# A Nanobody on the Edge Strands of a Rieske Domain

## The target and its site

The target is a Rieske domain-containing protein from an Acidobacteriota bacterium, and the chain shown may be one domain of a longer protein. Rieske domains are best known for holding an iron-sulfur cluster that takes part in electron transfer.

Target sequence: MAEWVKVMELEAIPPEGGYALAGEEEILLVRDGQQVFAIGYLCSHQDMELEGGAREGGTWVCPHHGARFDLRTGEAVSMPAVDPVPVFPTRVEDGWVYVRLGGKP

The binder is a nanobody, a single antibody domain that meets its target mainly through three loops, called CDR1, CDR2 and CDR3. Its residues are numbered straight along the chain, not by an antibody scheme.

Starting binder sequence: QVQLQESGGGLVQAGGSLRLSCTASGRGFIPAEMGWFRQAPGKEREFVATVTRRTGSTDYADSVKGRFTISRDNAKNTVYLQMNSLKPEDTAVYYCAANPFVSRGRRVPFAYWGQGTQVTVSS

Structure prediction before any mutation:
Amino acid sequence: MAEWVKVMELEAIPPEGGYALAGEEEILLVRDGQQVFAIGYLCSHQDMELEGGAREGGTWVCPHHGARFDLRTGEAVSMPAVDPVPVFPTRVEDGWVYVRLGGKP
Amino acid sequence: QVQLQESGGGLVQAGGSLRLSCTASGRGFIPAEMGWFRQAPGKEREFVATVTRRTGSTDYADSVKGRFTISRDNAKNTVYLQMNSLKPEDTAVYYCAANPFVSRGRRVPFAYWGQGTQVTVSS
Repeated sequence: MAEWVKVMELEAIPPEGGYALAGEEEILLVRDGQQVFAIGYLCSHQDMELEGGAREGGTWVCPHHGARFDLRTGEAVSMPAVDPVPVFPTRVEDGWVYVRLGGKP
Repeated sequence: QVQLQESGGGLVQAGGSLRLSCTASGRGFIPAEMGWFRQAPGKEREFVATVTRRTGSTDYADSVKGRFTISRDNAKNTVYLQMNSLKPEDTAVYYCAANPFVSRGRRVPFAYWGQGTQVTVSS
């Protein structure tokens, strides 16, 4: 039984974030060099899409109101967000990104 | 393991219609985007149509616009291709494809592919 789902080529992840499904979970894929992070697709501030934002170091900046989230932990690290977003395990093999189904770190 | 299973291919007269189906299965797999491609003998595989789960947004190759309609049943993880006004040049193996992500109009590789179903349009 495979826990890992092939989702996207590493090189295809756009800088504004890639939308994917890991099972029923809507996720945002964020690339940092050869690393990939997977976080919940919706910002915990007002449930707006995180797609279209930007990576700044180890954080993702929401495009709507500038809330920032730690890419490793999902923790909100600036206002207006308070609650974290979920994070999902990732793996890169042969140039492809895999995300673990239903997984938390 | 993700599996895509096509059905509905066959022989049809020019001007006729055919409906293809493809169901995606696999533990926990929900396709964010599904589509159809086709490959005629001696030619490269070409894009036909895609549809997204979240918004239902569609895209079509120019050669099939107005004749083919893609749709999906999200509850069944199934995509359909309604092919009307078929021409002999539509003869090809038709492949179902699925991604757990959305291309946003980019031509990126699909992660999963079906085995293909033959469509033959006789003159």

All the structures and outcomes here are computed, not measured: they are what a structure prediction model expects, and real binding may differ.

The site combines two kinds of surface. One is largely nonpolar, built from strand residues such as target Val5, Val7, Met8, Tyr19, Ala20, Leu21 and Leu29, with target Ala12, Ile13 and Pro14 close by in sequence. The other is acidic, with glutamates at target positions 3, 16, 24, 26, 49 and 51. In the starting model, binder Phe101 in CDR3 lies against target Val7, Met8 and Ala20, while the backbones of binder residues 100 and 102 hydrogen-bond to those of target Leu21 and Tyr19. Binder Arg54 in CDR2 pairs with target Glu26 and Glu49, and binder Arg104 in CDR3 pairs with target Glu51.

## CDR3 along the strands: positions 108 and 100

The first mutant changes valine 108 to leucine, late in CDR3. In the starting model Val108 rests against target Ala12. Predicted binding is much stronger, and the change is kept. Yet Leu108 makes only slight contact with Ala12. Elsewhere, the side chain of binder Arg106 gains a hydrogen bond to the backbone of Ala12, while binder Arg54 loses its salt bridge with target Glu49 and binder Pro109 leaves target Glu9. These contacts do not explain so large a gain.

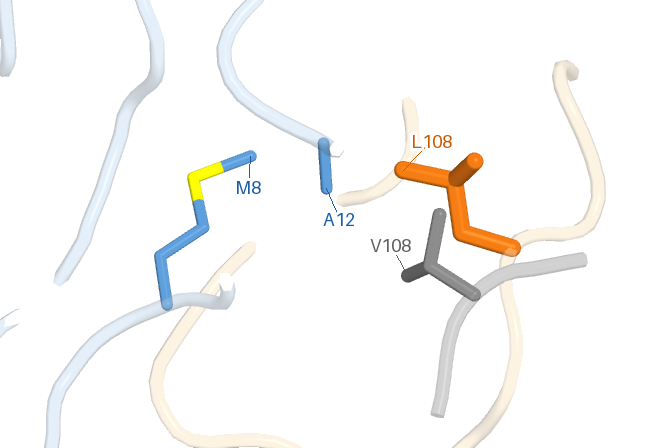
Valine 108 to leucine, with the old side chain in gray, the new one in orange, and target Met8 and Ala12 in blue. The close-ups each come from a single predicted structure, whose polar contacts are dashed; a bond that most other predictions lack is treated as absent in the text.

The next mutant changes proline 100 to alanine. Pro100 lies against target Val7, and its backbone hydrogen-bonds to the backbone of target Leu21. The predicted effect is positive, and alanine joins the parent sequence. Ala100 keeps both contacts, so the smaller side chain seems to be enough here. Around it, binder Ala32 moves from target Leu21 to Tyr19, and binder Arg27 and Arg54 come to rest against target Glu3 and Glu49. Binder Phe101 leaves target Trp96, and Arg106 loses its bond to the Ala12 backbone. Which of these shifts matters, the model does not show.

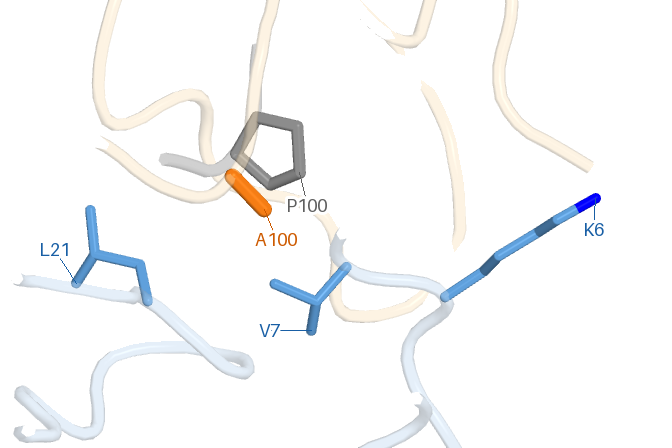
Proline 100 to alanine, beside target Lys6, Val7 and Leu21.

## CDR1 beside target Glu3: positions 28 and 27

Attention moves to CDR1, where one mutant changes glycine 28 to serine. Gly28 has no side chain to offer; its contact is a backbone-to-backbone hydrogen bond with target Gly23. The change is expected to hurt badly, and glycine stays. Ser28 hydrogen-bonds to target Glu3, but the bond to Gly23 is gone and the whole binder sits differently on the target. One new polar contact probably does not repay that loss.

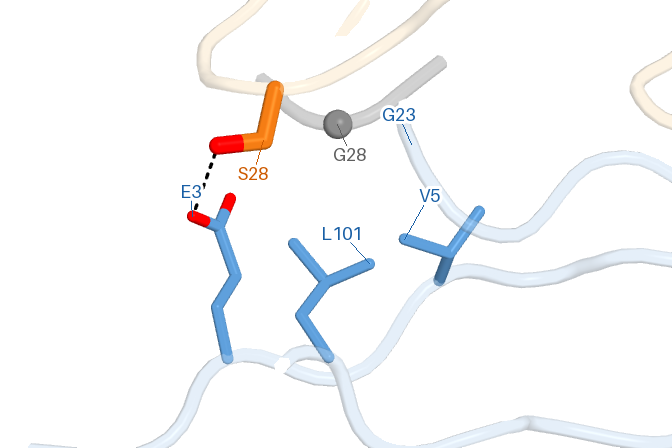
Glycine 28 to serine, near target Glu3, Val5, Gly23 and Leu101.

Another mutant starts from the same parent sequence and changes glycine 28 to leucine, at the same point beside target Gly23. This time predicted binding is stronger, and Leu28 is carried forward. The backbone bond to Gly23 survives, and the new side chain lies against target Glu3, Val5, Gly23 and Leu101. A nonpolar side chain next to Val5 and Leu101 is a likely reason for the gain. It comes even though binder Arg54 loses its contacts with target Glu49.

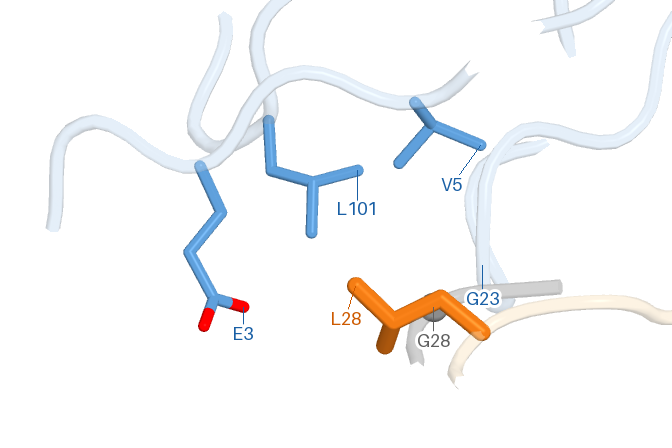
Glycine 28 to leucine, with target Glu3, Val5, Gly23 and Leu101.

Next door, arginine 27 is changed to tyrosine. Arg27 forms a salt bridge with target Glu3. Predicted binding is much weaker, so arginine remains. Tyr27 still rests against Glu3 but, being uncharged, cannot pair with it, and that lost charge is the simplest explanation. Other contacts move too: binder Leu28 leaves target Gly23, binder Asn99 leaves target Met8, and binder Ala32 swings from target Tyr19 to Leu21.

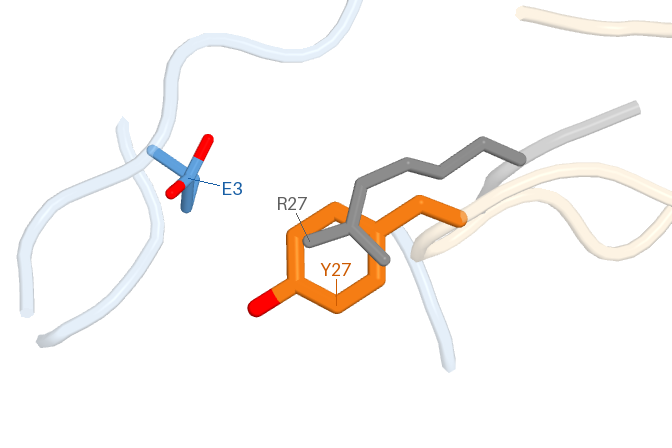
Arginine 27 to tyrosine, facing target Glu3.

## The end of CDR3: positions 109 and 108

Back in CDR3, one mutant changes proline 109 to arginine. In the parent sequence Pro109 sits against target Ala12. The predicted effect is strongly negative, and proline stays. Arg109 does find a partner, forming a salt bridge with target Glu9, but the binder shifts as a whole and Phe101 loses target Ile13. A new charge pair apparently cannot make up for a disturbed fit.

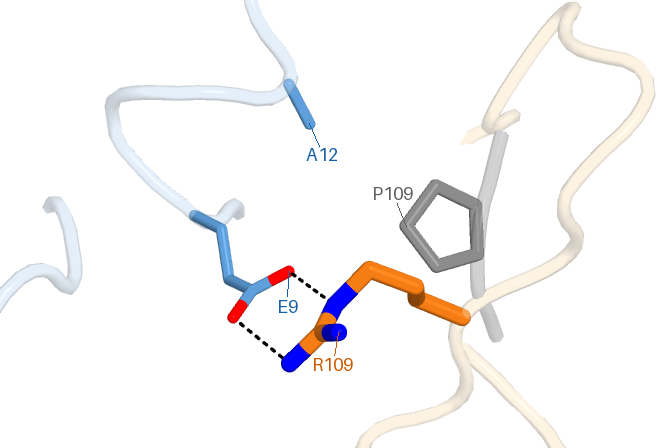
Proline 109 to arginine, with target Glu9 and Ala12.

The neighboring leucine 108 is then changed to phenylalanine. Since the change at position 28, Leu108 has rested against target Met8. The mutant is expected to bind far less well, and leucine is retained. Phe108 turns to target Glu11 and Ala12, and the binder again settles differently. The likely reason is size: the bulkier ring does not seem to fit where leucine did.

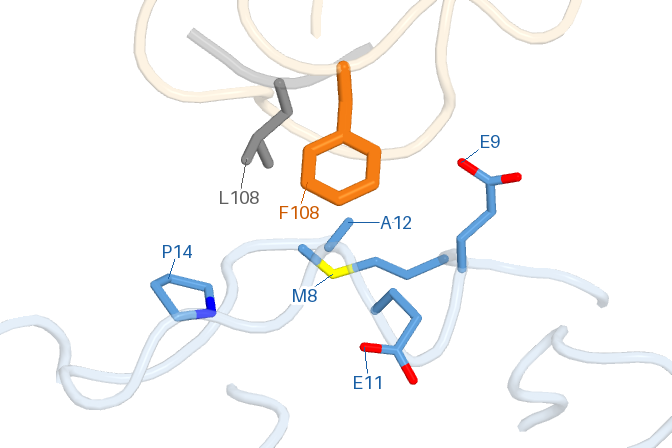
Leucine 108 to phenylalanine, among target Met8, Glu9, Glu11, Ala12 and Pro14.

## CDR1 and CDR2 against the rim: positions 28 and 54

Position 28 returns with leucine 28 changed to threonine. Leu28 touches target Glu3, Val5, Gly23 and Leu101 and keeps the backbone bond to Gly23. Predicted binding drops sharply, and leucine stays. Thr28 hydrogen-bonds to Glu3 and still touches Leu101, but the contact with Val5 and the backbone bond to Gly23 are lost, as is the salt bridge between binder Arg27 and Glu3. As with serine, a polar group seems a poor trade for what it displaces.

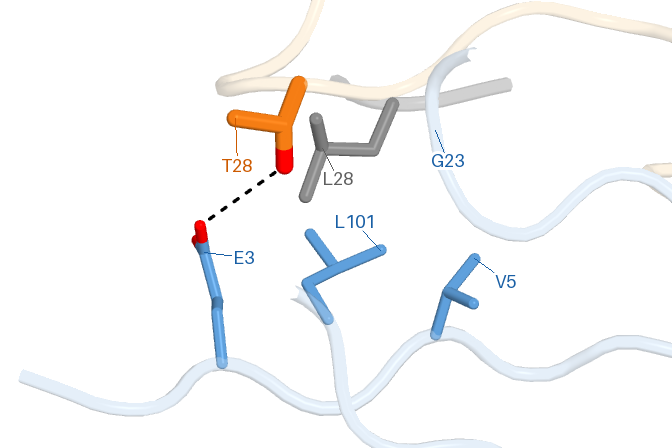
Leucine 28 to threonine, with target Glu3, Val5, Gly23 and Leu101.

In CDR2, arginine 54 is changed to histidine. Arg54 lies across target Tyr19 and Tyr41 and forms a salt bridge with target Glu26. The change is expected to hurt greatly, and arginine is kept. The model cannot place this mutant with confidence, so there are no new contacts to interpret. Histidine is shorter and mostly uncharged at neutral pH, which would weaken any pairing with Glu26.

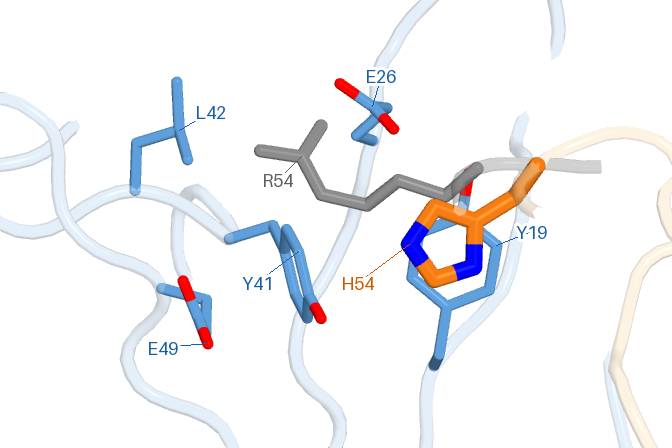
Arginine 54 to histidine, near target Tyr19, Glu26, Tyr41, Leu42 and Glu49.

## CDR3 again: from position 108 to position 101

The next mutant changes leucine 108 to isoleucine, again where the parent residue meets target Met8. Predicted binding is essentially unchanged, and the parent sequence keeps its leucine. Ile108 rests against target Pro14 instead. The two side chains are equally large and equally nonpolar, which fits the even result.

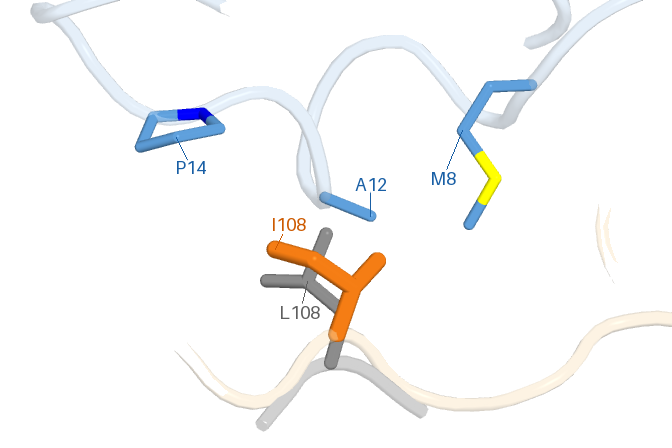
Leucine 108 to isoleucine, beside target Met8, Ala12 and Pro14.

Arginine 104 is changed to asparagine. Arg104 has the densest set of polar contacts in the interface: salt bridges with target Glu49 and Glu51, a hydrogen bond from its side chain to the backbone of Glu51, and another from its own backbone to Glu51. The predicted effect is strongly negative, and arginine stays. Asn104 keeps only a hydrogen bond to Glu51. Binder Arg54 picks up a salt bridge with Glu49, but this does not rescue the mutant. The loss of positive charge opposite two glutamates is the probable cause.

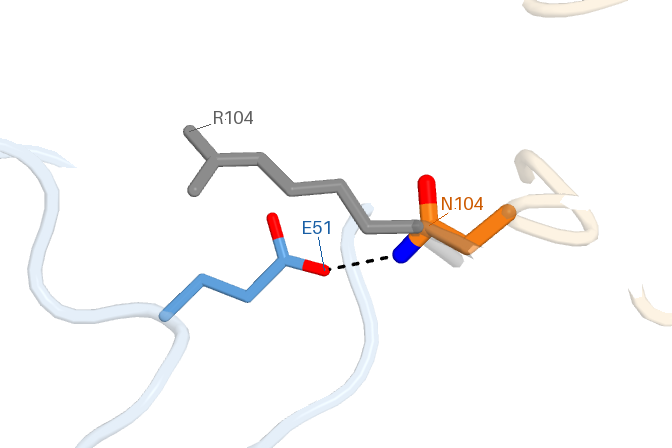
Arginine 104 to asparagine, with the old binder laid onto the new pose and target Glu51 shown.

Proline 109 comes up once more, now changed to alanine, with the parent residue still against target Ala12. Predicted binding is much weaker, and proline is retained. Ala109 makes only passing contact with target Glu9, and the binder shifts. Alanine is smaller and arginine larger, yet both do badly, so size alone does not account for this position. Proline's rigidity may help hold the loop in shape.

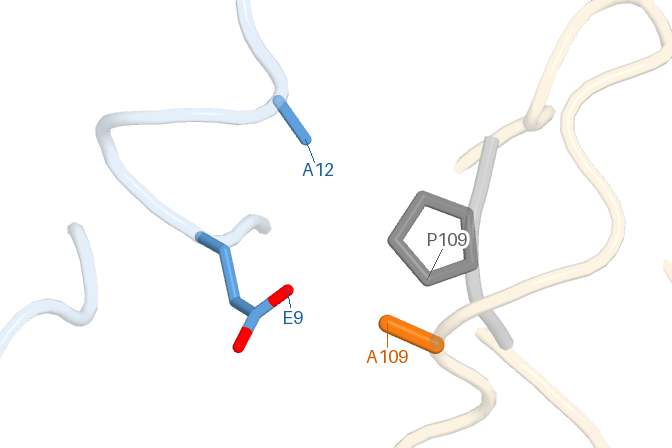
Proline 109 to alanine, with target Glu9 and Ala12.

At the center of the nonpolar surface, phenylalanine 101 is changed to tyrosine. Phe101 touches target Met8, Ile13, Pro14, Gly17, Gly18, Tyr19, Ala20 and Leu29, more residues than any other binder side chain. The change is expected to hurt badly, and phenylalanine stays. Tyr101 touches only Met8, Ala20 and Trp96. The two side chains differ by a single hydroxyl, so its polarity in nonpolar surroundings is the likely problem.

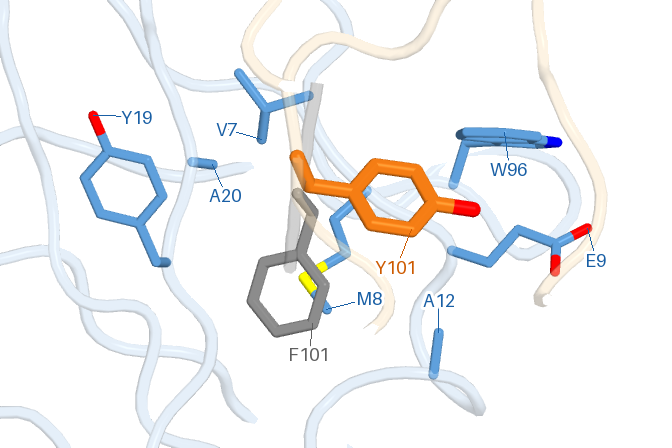
Phenylalanine 101 to tyrosine, among target Val7, Met8, Glu9, Ala12, Tyr19, Ala20 and Trp96.

A further mutant changes phenylalanine 101 to tryptophan, starting from that same broad set of contacts. Here too predicted binding falls by a large margin, and the parent sequence is unchanged. Trp101 is left with target Val7, Met8 and Ala20. Tryptophan is nonpolar enough but larger, which suggests that the space is sized for phenylalanine.

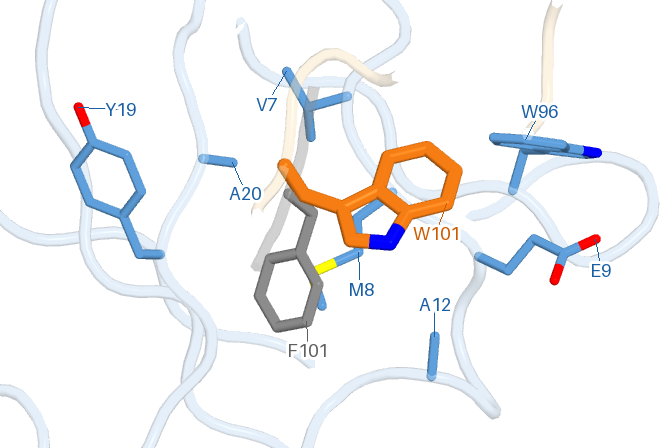
Phenylalanine 101 to tryptophan, among target Val7, Met8, Glu9, Ala12, Tyr19, Ala20 and Trp96.

## The tight turns: positions 103 and 32

Two residues along CDR3, serine 103 is changed to threonine. Ser103 rests against target Pro14, and its side chain hydrogen-bonds to the backbone of target Gly17. The predicted effect is strongly negative, and serine stays. Thr103 has no lasting contact with the target, and Phe101 loses Ile13. Threonine also carries a hydroxyl, so its extra methyl group is the likelier source of trouble.

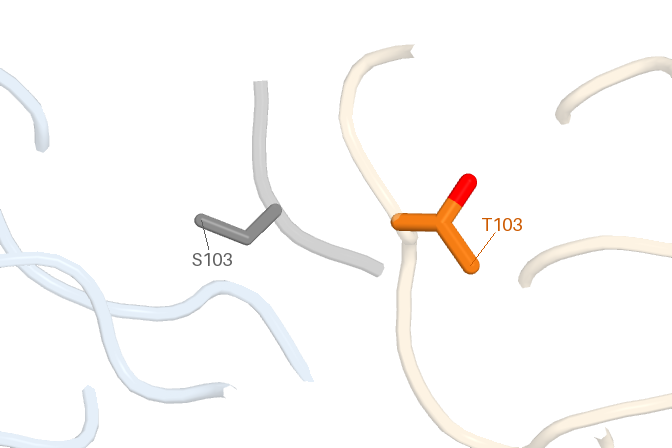
Serine 103 to threonine, with the old binder laid onto the new pose and no target residue close enough to be drawn.

The same serine 103 is also changed to tyrosine, with the same contacts to Pro14 and Gly17 at stake. Predicted binding is again much weaker, and serine remains. Tyr103 reaches target Ala12 instead, giving up both original contacts. Its bulk is the probable reason, in line with the threonine result.

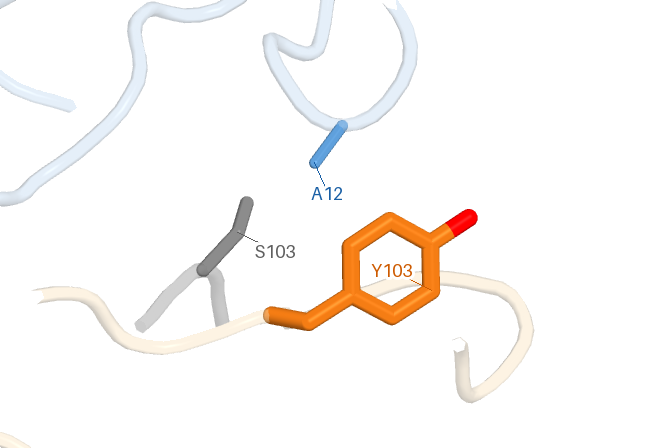
Serine 103 to tyrosine, with the old binder laid onto the new pose and target Ala12 shown.

In CDR1, alanine 32 is changed to tryptophan. Ala32 lies against target Tyr19. The change is expected to hurt greatly, and alanine stays. The model finds no reliable placement for the mutant, so its contacts cannot be read. Replacing one of the smallest side chains with the largest may simply leave too little room.

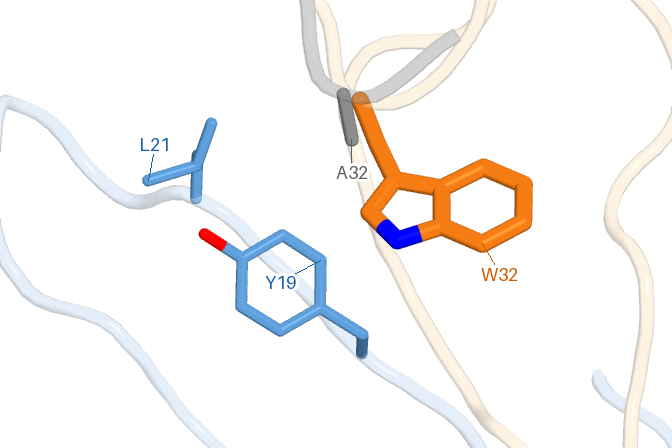
Alanine 32 to tryptophan, laid onto the pose of the earlier design, near target Tyr19 and Leu21.

## The resulting binder

The best design overall carries three changes from the start: valine 108 to leucine, proline 100 to alanine and glycine 28 to leucine. Its predicted binding is far stronger than that of the starting binder, and the model is confident of the interface.

Final binder sequence: QVQLQESGGGLVQAGGSLRLSCTASGRLFIPAEMGWFRQAPGKEREFVATVTRRTGSTDYADSVKGRFTISRDNAKNTVYLQMNSLKPEDTAVYYCAANAFVSRGRRLPFAYWGQGTQVTVSS

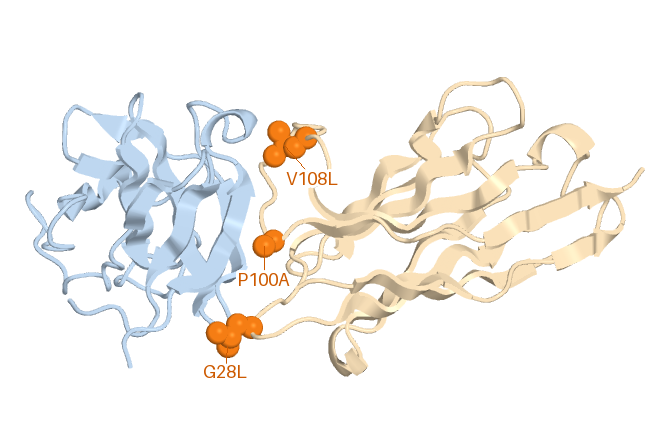
The whole final complex, with the target in pale blue, the binder in pale orange, and the side chains that differ from the start as orange spheres.

## What this target wants from a binder

The predictions favor a nonpolar center flanked by positive charge. At the center, position 101 calls for phenylalanine: both a added hydroxyl and a larger ring are predicted to cost a great deal. Position 108 suits a medium-sized nonpolar side chain. Leucine and isoleucine are predicted to be equivalent there, valine did worse in the starting binder, and phenylalanine is too much.

Around the center, arginines face glutamates: Arg27 with target Glu3, Arg54 with Glu26, and Arg104 with Glu49 and Glu51. Each uncharged or weakly charged replacement tried is predicted to be much worse. Extra charge is not a benefit in itself, however, as arginine at position 109 shows.

Position 28 favors leucine, which reaches target Val5 and Leu101 while keeping the backbone bond to Gly23. Serine and threonine both gain a bond to Glu3 and lose the one to Gly23. Small residues are favored at 103, where serine reaches the backbone of Gly17, and at 32, though only tryptophan was tried there. Alanine serves well at 100, and proline is the best of the three residues tried at 109.

One pattern deserves caution. In many of the weaker mutants, wherever the change lies, Ala32 moves to target Leu21, Leu28 leaves Gly23 and Asn99 leaves Met8. The interface appears to shift as a unit, so a poor result at one position may reflect contacts lost at another. Binder Ile30, Asn99, Val102, Arg106 and Ala111 also touch the target, but no change was tried at any of them, so their importance remains open.